An aspartate set in a short loop, between a leucine and a glycine, is the most distinctive residue of the site considered here. The loop belongs to a Roadblock/LC7 domain-containing protein from Myxococcota, possibly represented by a single domain, and the binder is a nanobody. All structures, and all reported gains, losses and neutral effects, are computational estimates rather than measurements.

The target sequence is: MFAETLKKVVDNVDGGIAAVIMGLDGIPVETYVRQQDRVDINTVAMEFSFILTQVRKAGDSLAVGNLEELVVKAQRLLLICRMISPQYFIAIAITSEGNFGKARFLARLATPSLVANL

The starting nanobody is: QVQLVETGGGLVQAGGSLRLSCAASGSTSSIKTSGWFRQAPGKEREFVATISFKRDRTYYADSVKGRFTISRDNGKNMVYLQMHSLKPEDTAIYYCAAGESPRSILGRGYDYWGQGTQVTVSS

Folding the sequences together gives this model.
Amino acid sequence: MFAETLKKVVDNVDGGIAAVIMGLDGIPVETYVRQQDRVDINTVAMEFSFILTQVRKAGDSLAVGNLEELVVKAQRLLLICRMISPQYFIAIAITSEGNFGKARFLARLATPSLVANL
Amino acid sequence: QVQLVETGGGLVQAGGSLRLSCAASGSTSSIKTSGWFRQAPGKEREFVATISFKRDRTYYADSVKGRFTISRDNGKNMVYLQMHSLKPEDTAIYYCAAGESPRSILGRGYDYWGQGTQVTVSS
Repeated sequence: MFAETLKKVVDNVDGGIAAVIMGLDGIPVETYVRQQDRVDINTVAMEFSFILTQVRKAGDSLAVGNLEELVVKAQRLLLICRMISPQYFIAIAITSEGNFGKARFLARLATPSLVANL
Repeated sequence: QVQLVETGGGLVQAGGSLRLSCAASGSTSSIKTSGWFRQAPGKEREFVATISFKRDRTYYADSVKGRFTISRDNGKNMVYLQMHSLKPEDTAIYYCAAGESPRSILGRGYDYWGQGTQVTVSS
């Protein structure tokens, strides 16, 4: 169930590398890797699980609503972290030239089925 | 303040087993996660295993998956690392770590560290 969803998201995006469903505790629920040896998505997402909690904490004073996503654009990697519930997020890694818009769209479309199974 | 004390290290033959224990004392009610790390001579400290206390969710480094099991005893403030099928490359000082926040992450979010226990695996 989770593996099929992650596979669909990553495989249908030009430049898709890997994805993981992870709790804010830094523990993966499910991982899919399309391009081996490009990124250790579990390690990267674990680091960003802490960053997400800091961004959420910092944002609480802004009265703008709940954190929905965090995007990191680096020289060789795009990382999209999307909250799927208060305690879980999906992280998707794509190449820096990959289809960022489609990745965000597919992650959003996957959220209802992911929540149903968490 | 939290203090962590590791026990159970020692010398063991390759293929053998050891169980490490981590006793937590002090203000332990705030701890939400714990883990084990190790450091071999001349190498960087590396992640071994972690347990999140909310649902006892666990995660393991690939190098130990299937051989090591992290667990805890809710009532005794104890975290354990059961090690089986030990190899010479498992030789290291093993450190227990603990974090207070659900936002704790591997290696970065741990607030408290023990002084370590030596595990030596002879061939």

Residues are numbered sequentially along each chain, not by an antibody scheme. Every substitution is in the binder and is made on the template, meaning the best design so far. The starting template cannot be placed on the target with confidence, so its contacts are unknown.

The first mutant, p.Tyr59Arg, exchanges an aromatic ring in CDR2 for a flexible, positively charged side chain. Its predicted binding trails that of the template. Its position on the target is also uncertain, so no particular contact accounts for the decline.

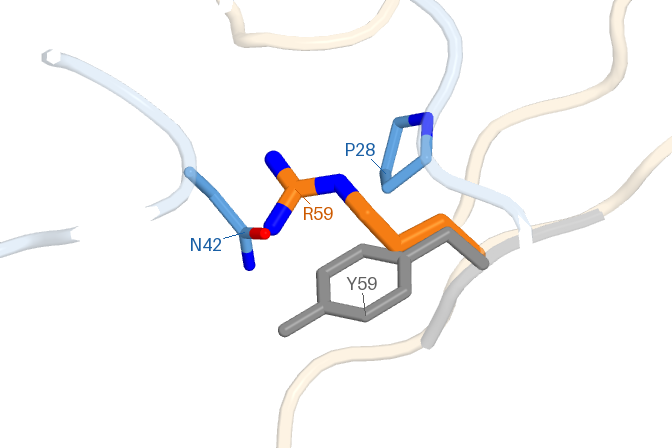
The p.Tyr59Arg substitution with target Pro28 and Asn42, coloured as in all close-ups: old side chain gray, new side chain orange and target residues blue. Dashes in these pictures mark polar contacts in a single prediction; the discussion ignores those that don't recur across predictions.

In CDR3, p.Arg103Tyr/p.Leu106Tyr replaces a charged and an aliphatic residue with tyrosines. It would seem from the prediction that the pair leaves affinity lower. The added aromatic surface yields no reliable binding mode, and the two effects cannot be separated.

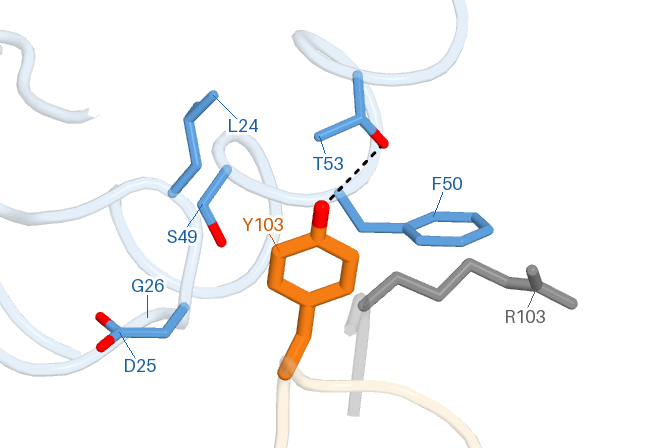
The p.Arg103Tyr substitution with target Leu24, Asp25, Gly26, Ser49, Phe50 and Thr53.

Further along CDR3, p.Arg108Ile trades a positive charge for a branched hydrocarbon. The modelled grip on the target loosens. With neither complex well defined, the cause remains open.

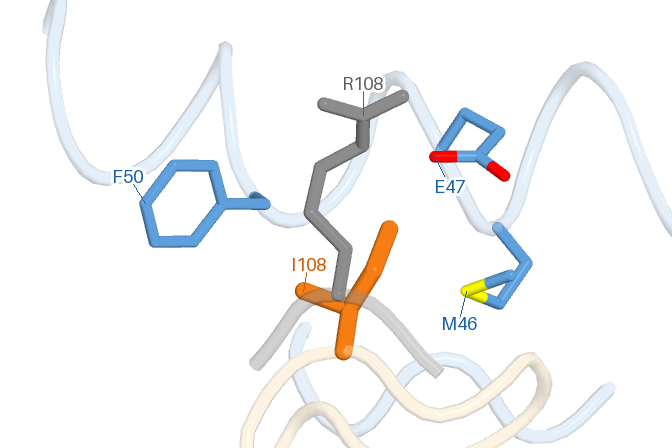
The p.Arg108Ile substitution with target Met46, Glu47 and Phe50.

The mutant p.Tyr59Ile keeps a largely nonpolar residue in CDR2 but removes the ring. It is predicted to be destabilizing for binding. Its placement is again unresolved, and the starting sequence remains the template.

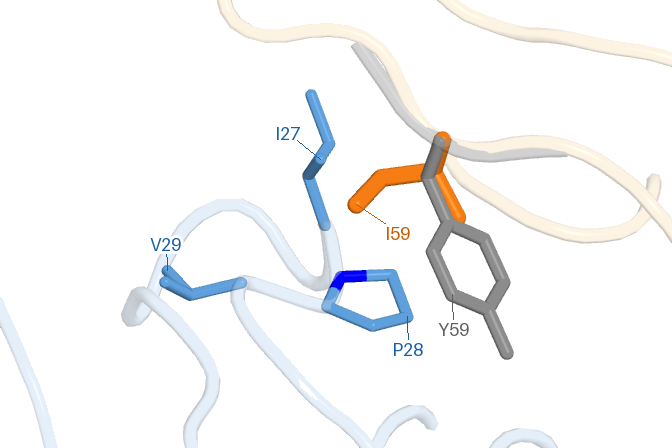
The p.Tyr59Ile substitution with target Ile27, Pro28 and Val29.

Also in CDR2, p.Arg55Gly removes a long, charged side chain altogether. Given this substitution, the model would expect improved binding, and the mutant becomes the template. The nanobody can now be placed on the target, although its Gly55 makes no persistent contact. The benefit is presumably indirect, perhaps because glycine allows the loop backbone conformations that arginine disfavors.

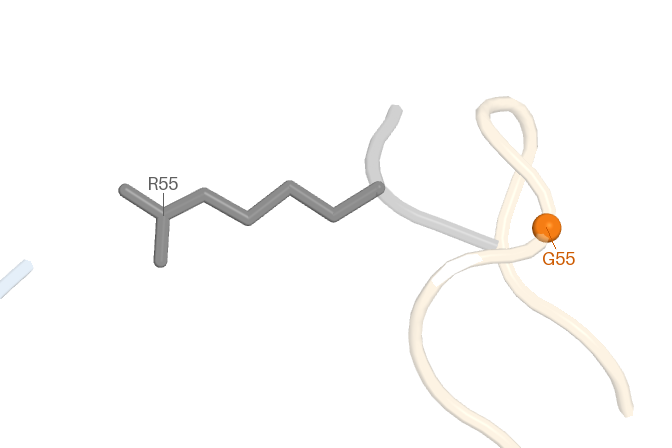
The p.Arg55Gly substitution, with no target residue near enough to be drawn.

In CDR3, p.Ser104Ile replaces a serine that hydrogen-bonds to Glu47 on a target helix. The computed interaction is reinforced, and the substitution is carried forward. The isoleucine gives up that bond and only grazes target Met46, while binder Arg57 gains packing against target Val29. A nonpolar residue may suit the neighboring methionine, though so light a contact suggests that a resettling of the binder also contributes.

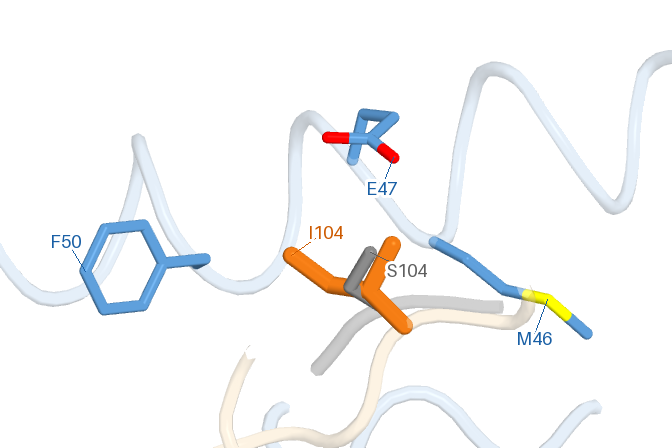
The p.Ser104Ile substitution with target Met46, Glu47 and Phe50.

The double mutant p.Ile104Gln/p.Ile105Leu alters both that isoleucine and its neighbor, which rests against target Met46. Its predicted binding falls far behind that of the template, and the complex is no longer well defined. A polar amide beside the methionine could be responsible, as could the different branching of leucine, but neither is tested alone.

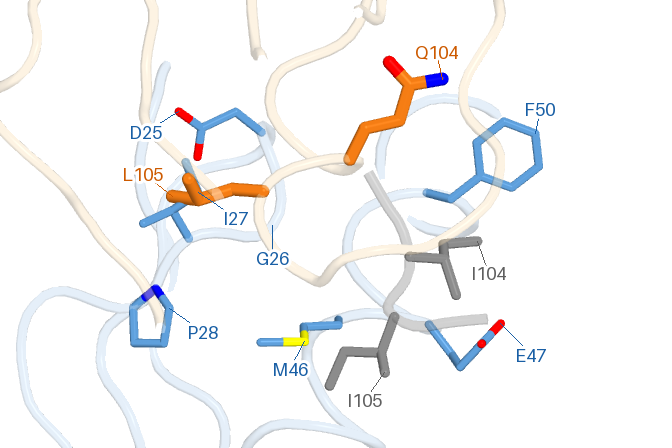
The p.Ile104Gln/p.Ile105Leu substitutions with target Asp25, Gly26, Ile27, Pro28, Met46, Glu47 and Phe50.

In CDR2, p.Thr58Arg replaces a threonine in marginal contact with target Ile27. The substitution appears to leave predicted affinity lower. Arginine makes the same faint contact, so the interface offers no clear explanation; losing threonine's preference for an extended backbone is one possibility.

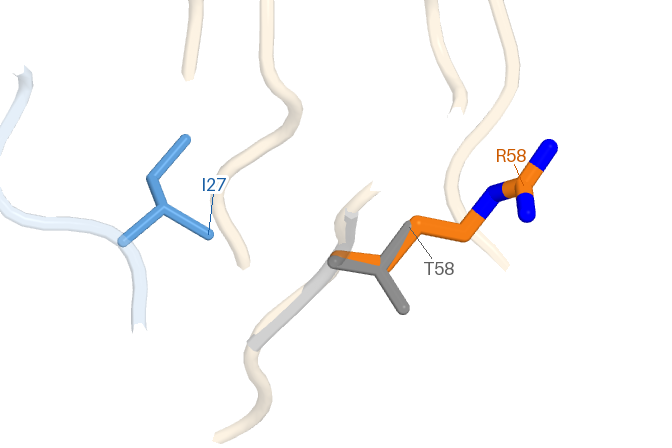
The p.Thr58Arg substitution with target Ile27.

The adjacent p.Arg57Lys preserves a positive charge. The original arginine forms a salt bridge with target Asp25, hydrogen-bonds to the backbone of Ile27, and lies against Ile27, Val29 and Tyr88. The modelled grip loosens sharply, and the binder loses its defined placement. Charge alone is evidently insufficient. Arginine's flat guanidinium group can donate hydrogen bonds in several directions while packing on its face, a combination that lysine's compact amine probably cannot reproduce.

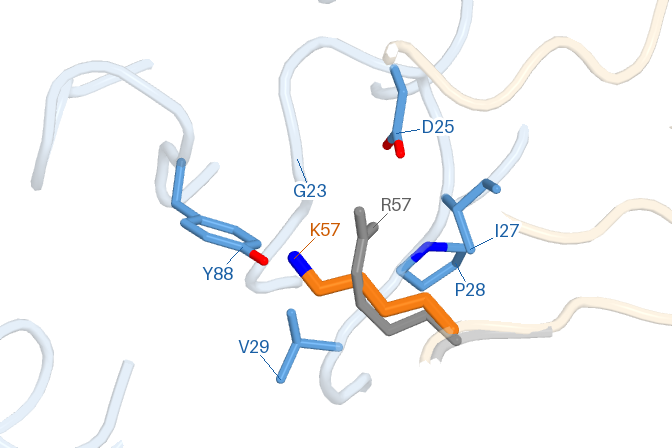
The p.Arg57Lys substitution with target Gly23, Asp25, Ile27, Pro28, Val29 and Tyr88.

The mutant p.Thr33Val/p.Pro102Asn changes CDR1 and CDR3 together. Both original residues brush target Asp25, and the threonine also brushes Ile27. The pair is predicted to be strongly stabilizing for binding and enters the template. Binder Val33 now packs against both of those target residues. Binder Asn102 makes a backbone-to-backbone hydrogen bond with Asp25, bonds to the backbone of Gly26 and rests against that glycine. Binder Ile104 also takes over from Ile105 in packing against target Met46.

Both substitutions have a plausible chemical basis, so neither can be credited alone. Valine retains the shape of threonine but presents a methyl group in place of a hydroxyl, which should suit the target isoleucine. Asparagine supplies the backbone NH that proline lacks, together with a side-chain amide, and both are suitable partners for an exposed loop backbone.

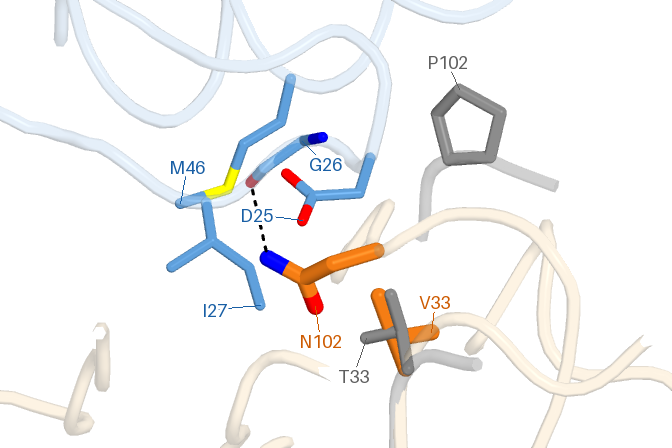
The p.Thr33Val/p.Pro102Asn substitutions with target Asp25, Gly26, Ile27 and Met46.

In p.Val33Ile/p.Ile51Val, the valine against target Asp25 and Ile27 gains a carbon, while a CDR2 isoleucine at the fringe of Ile27 loses one. The model would expect greatly diminished binding. Both positions keep their contacts, but binder Arg57 no longer packs against target Val29. Binder Asn102 loses its hydrogen bonds to Asp25 and Gly26, instead bonding to Ser49 and the Leu24 backbone and pressing against Asp25. One or both size changes seem to shift the binder out of register with the target loop.

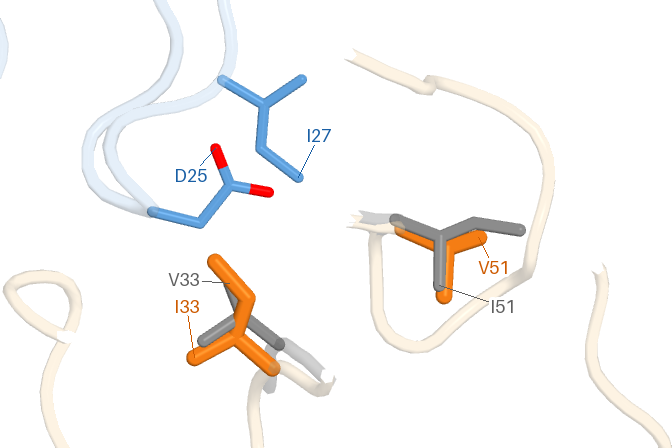
The p.Val33Ile/p.Ile51Val substitutions with target Asp25 and Ile27.

The substitution p.Tyr59Leu replaces a ring that, in this template, spans target Pro28 in the loop and Asn42 and Met46 on the helix. The computed interaction is severely undermined. Leucine retains only the Pro28 contact; binder Ile105 also loses its packing against target Thr43, while Asn102 gains some against Ile27. A shorter, branched side chain apparently cannot bridge loop and helix as the flat ring does.

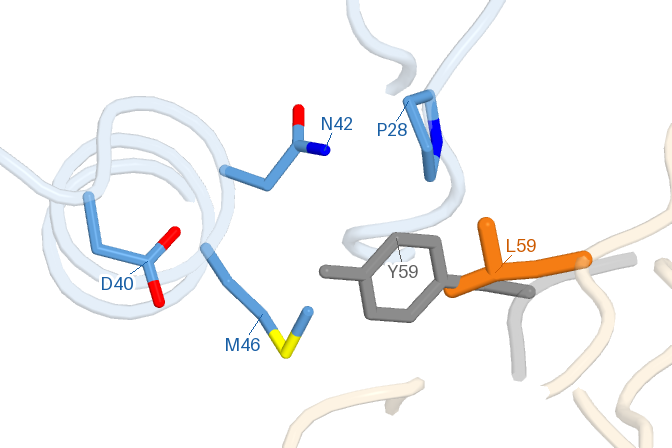
The p.Tyr59Leu substitution with target Pro28, Asp40, Asn42 and Met46.

In CDR1, p.Lys32Glu reverses the charge of a residue that just reaches target Asp25. Predicted binding lags far behind that of the template. The glutamate has no lasting contact with the target, but electrostatic forces act at a distance, and exchanging attraction to the aspartate for repulsion could explain the loss.

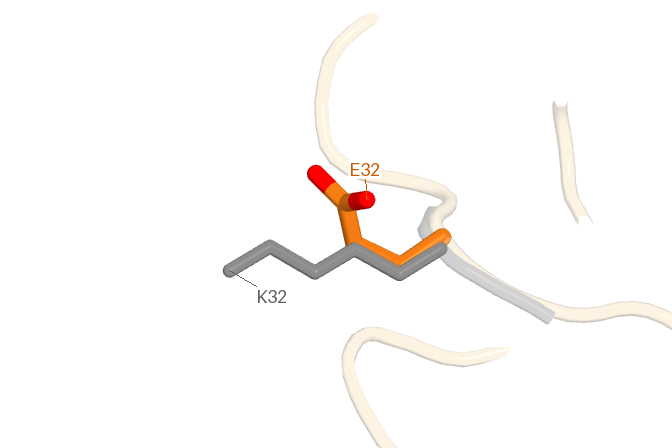
The p.Lys32Glu substitution, with no target residue near enough to be drawn.

The mutant p.Tyr59Phe removes only the hydroxyl from the ring lying against target Pro28, Asn42 and Met46. This seems to leave predicted affinity about where it was, and the template keeps tyrosine. Phenylalanine preserves all of these contacts, which implies that the ring does the work and the hydroxyl adds little.

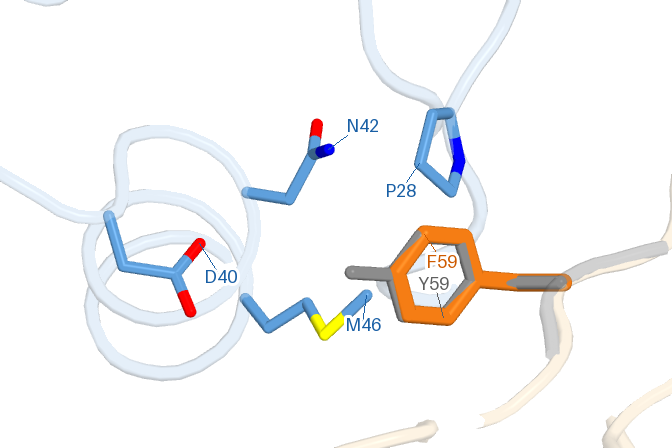
The p.Tyr59Phe substitution with target Pro28, Asp40, Asn42 and Met46.

With p.Arg57Trp, a large aromatic residue replaces the arginine that pairs with target Asp25 and engages Ile27, Val29 and Tyr88. The modelled grip becomes much looser, and no dependable placement remains. Tryptophan offers a flat surface without charge, whereas lysine offers charge without a flat surface. Together they suggest that this position needs both.

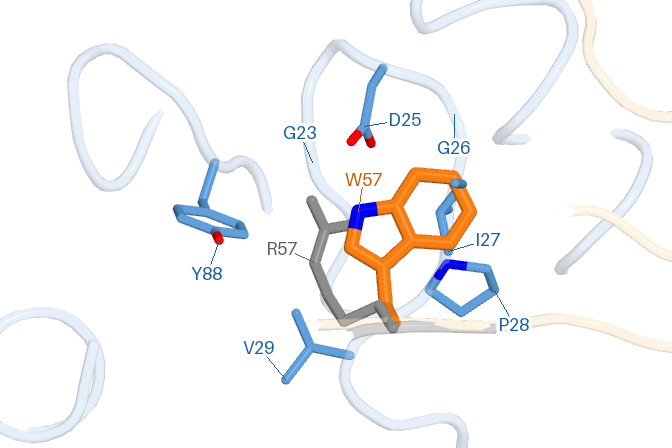
The p.Arg57Trp substitution with target Gly23, Asp25, Gly26, Ile27, Pro28, Val29 and Tyr88.

In CDR3, p.Ser101Arg enlarges a residue that lightly touches target Leu24 and Asp25. It is predicted to be strongly destabilizing for binding. Despite the nearby aspartate, the arginine finds no stable partner. Binder Asn102 loses its hydrogen bonds to Asp25 and Gly26, instead bonding to the Leu24 backbone and leaning on Leu24 and Asp25, while binder Ile104 loses its packing against target Met46. The extra bulk probably displaces CDR3, and Asn102 shifts much as it does in p.Val33Ile/p.Ile51Val.

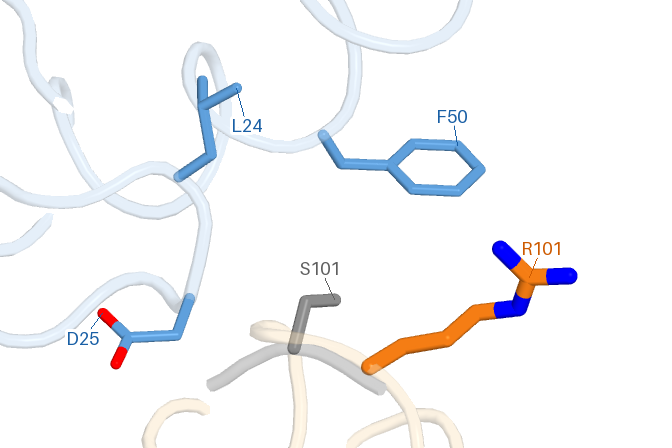
The p.Ser101Arg substitution with target Leu24, Asp25 and Phe50.

The substitution p.Tyr59Ser keeps a hydroxyl but removes the ring that covers target Pro28, Asn42 and Met46. The model would expect much weaker binding, and it cannot position the mutant reliably. Serine is presumably too small to fill the space between loop and helix.

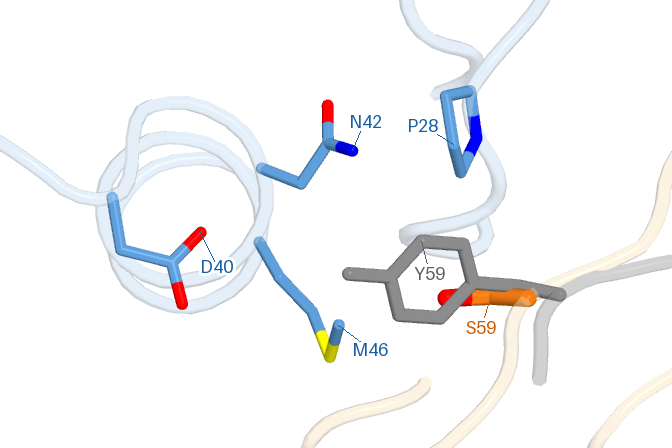
The p.Tyr59Ser substitution with target Pro28, Asp40, Asn42 and Met46.

The mutant p.Tyr59Asp presents a short, acidic side chain to the same three target residues. The computed interaction is badly undermined, again without a defined binding mode. Beyond the loss of the ring, a carboxylate would probably be costly to bury against proline and methionine, and it may be repelled by target Asp40.

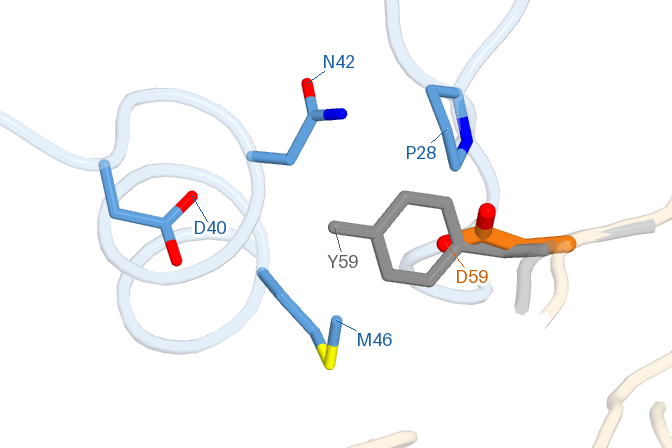
The p.Tyr59Asp substitution with target Pro28, Asp40, Asn42 and Met46.

The best design overall is therefore p.Thr33Val/p.Arg55Gly/p.Pro102Asn/p.Ser104Ile. It is predicted to bind far better than the starting nanobody, and its interface is modelled with confidence.

Its sequence is: QVQLVETGGGLVQAGGSLRLSCAASGSTSSIKVSGWFRQAPGKEREFVATISFKGDRTYYADSVKGRFTISRDNGKNMVYLQMHSLKPEDTAIYYCAAGESNRIILGRGYDYWGQGTQVTVSS

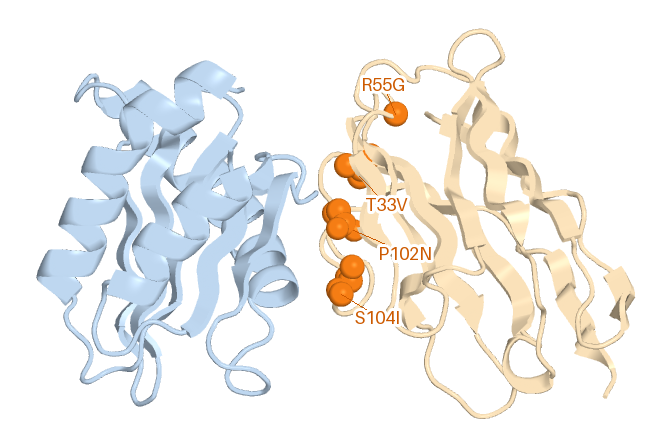
The final complex, with the target in pale blue, the binder in pale orange and the side chains that differ from the start as orange spheres.

The predictions favor a binder that holds the target's Asp25 loop and the neighboring helix at once. On the loop, they favor arginine at binder position 57, combining a salt bridge, a backbone hydrogen bond and packing that extends to target Val29 and Tyr88. They also favor valine at 33 together with asparagine at 102, the former providing a compact nonpolar surface and the latter hydrogen bonds to the target backbone. Binder Thr50 adds packing against target Ile27. Between loop and helix, binder position 59 calls for an aromatic ring, either tyrosine or phenylalanine, and away from the contact surface glycine is preferred to arginine at 55.

On the helix, the favored design pairs nonpolar packing with positive charge. Binder Ile104 lies against target Thr43 and Met46, and Ile105 against Thr43 and Glu47. Binder Arg103 and Arg108 both form salt bridges with target Glu47, and Arg103 also rests against Phe50, although these arginines are varied only before a binding mode is established.

The predictions disfavor lysine or tryptophan at binder position 57, the non-aromatic residues tried at 59, a negative charge at 32, and arginine at 58 or 101. They also disfavor the paired substitutions p.Val33Ile/p.Ile51Val and p.Ile104Gln/p.Ile105Leu. Even apparently conservative exchanges can be costly in these models, which favor side chains that keep the binder's hydrogen bonds aligned with the target loop.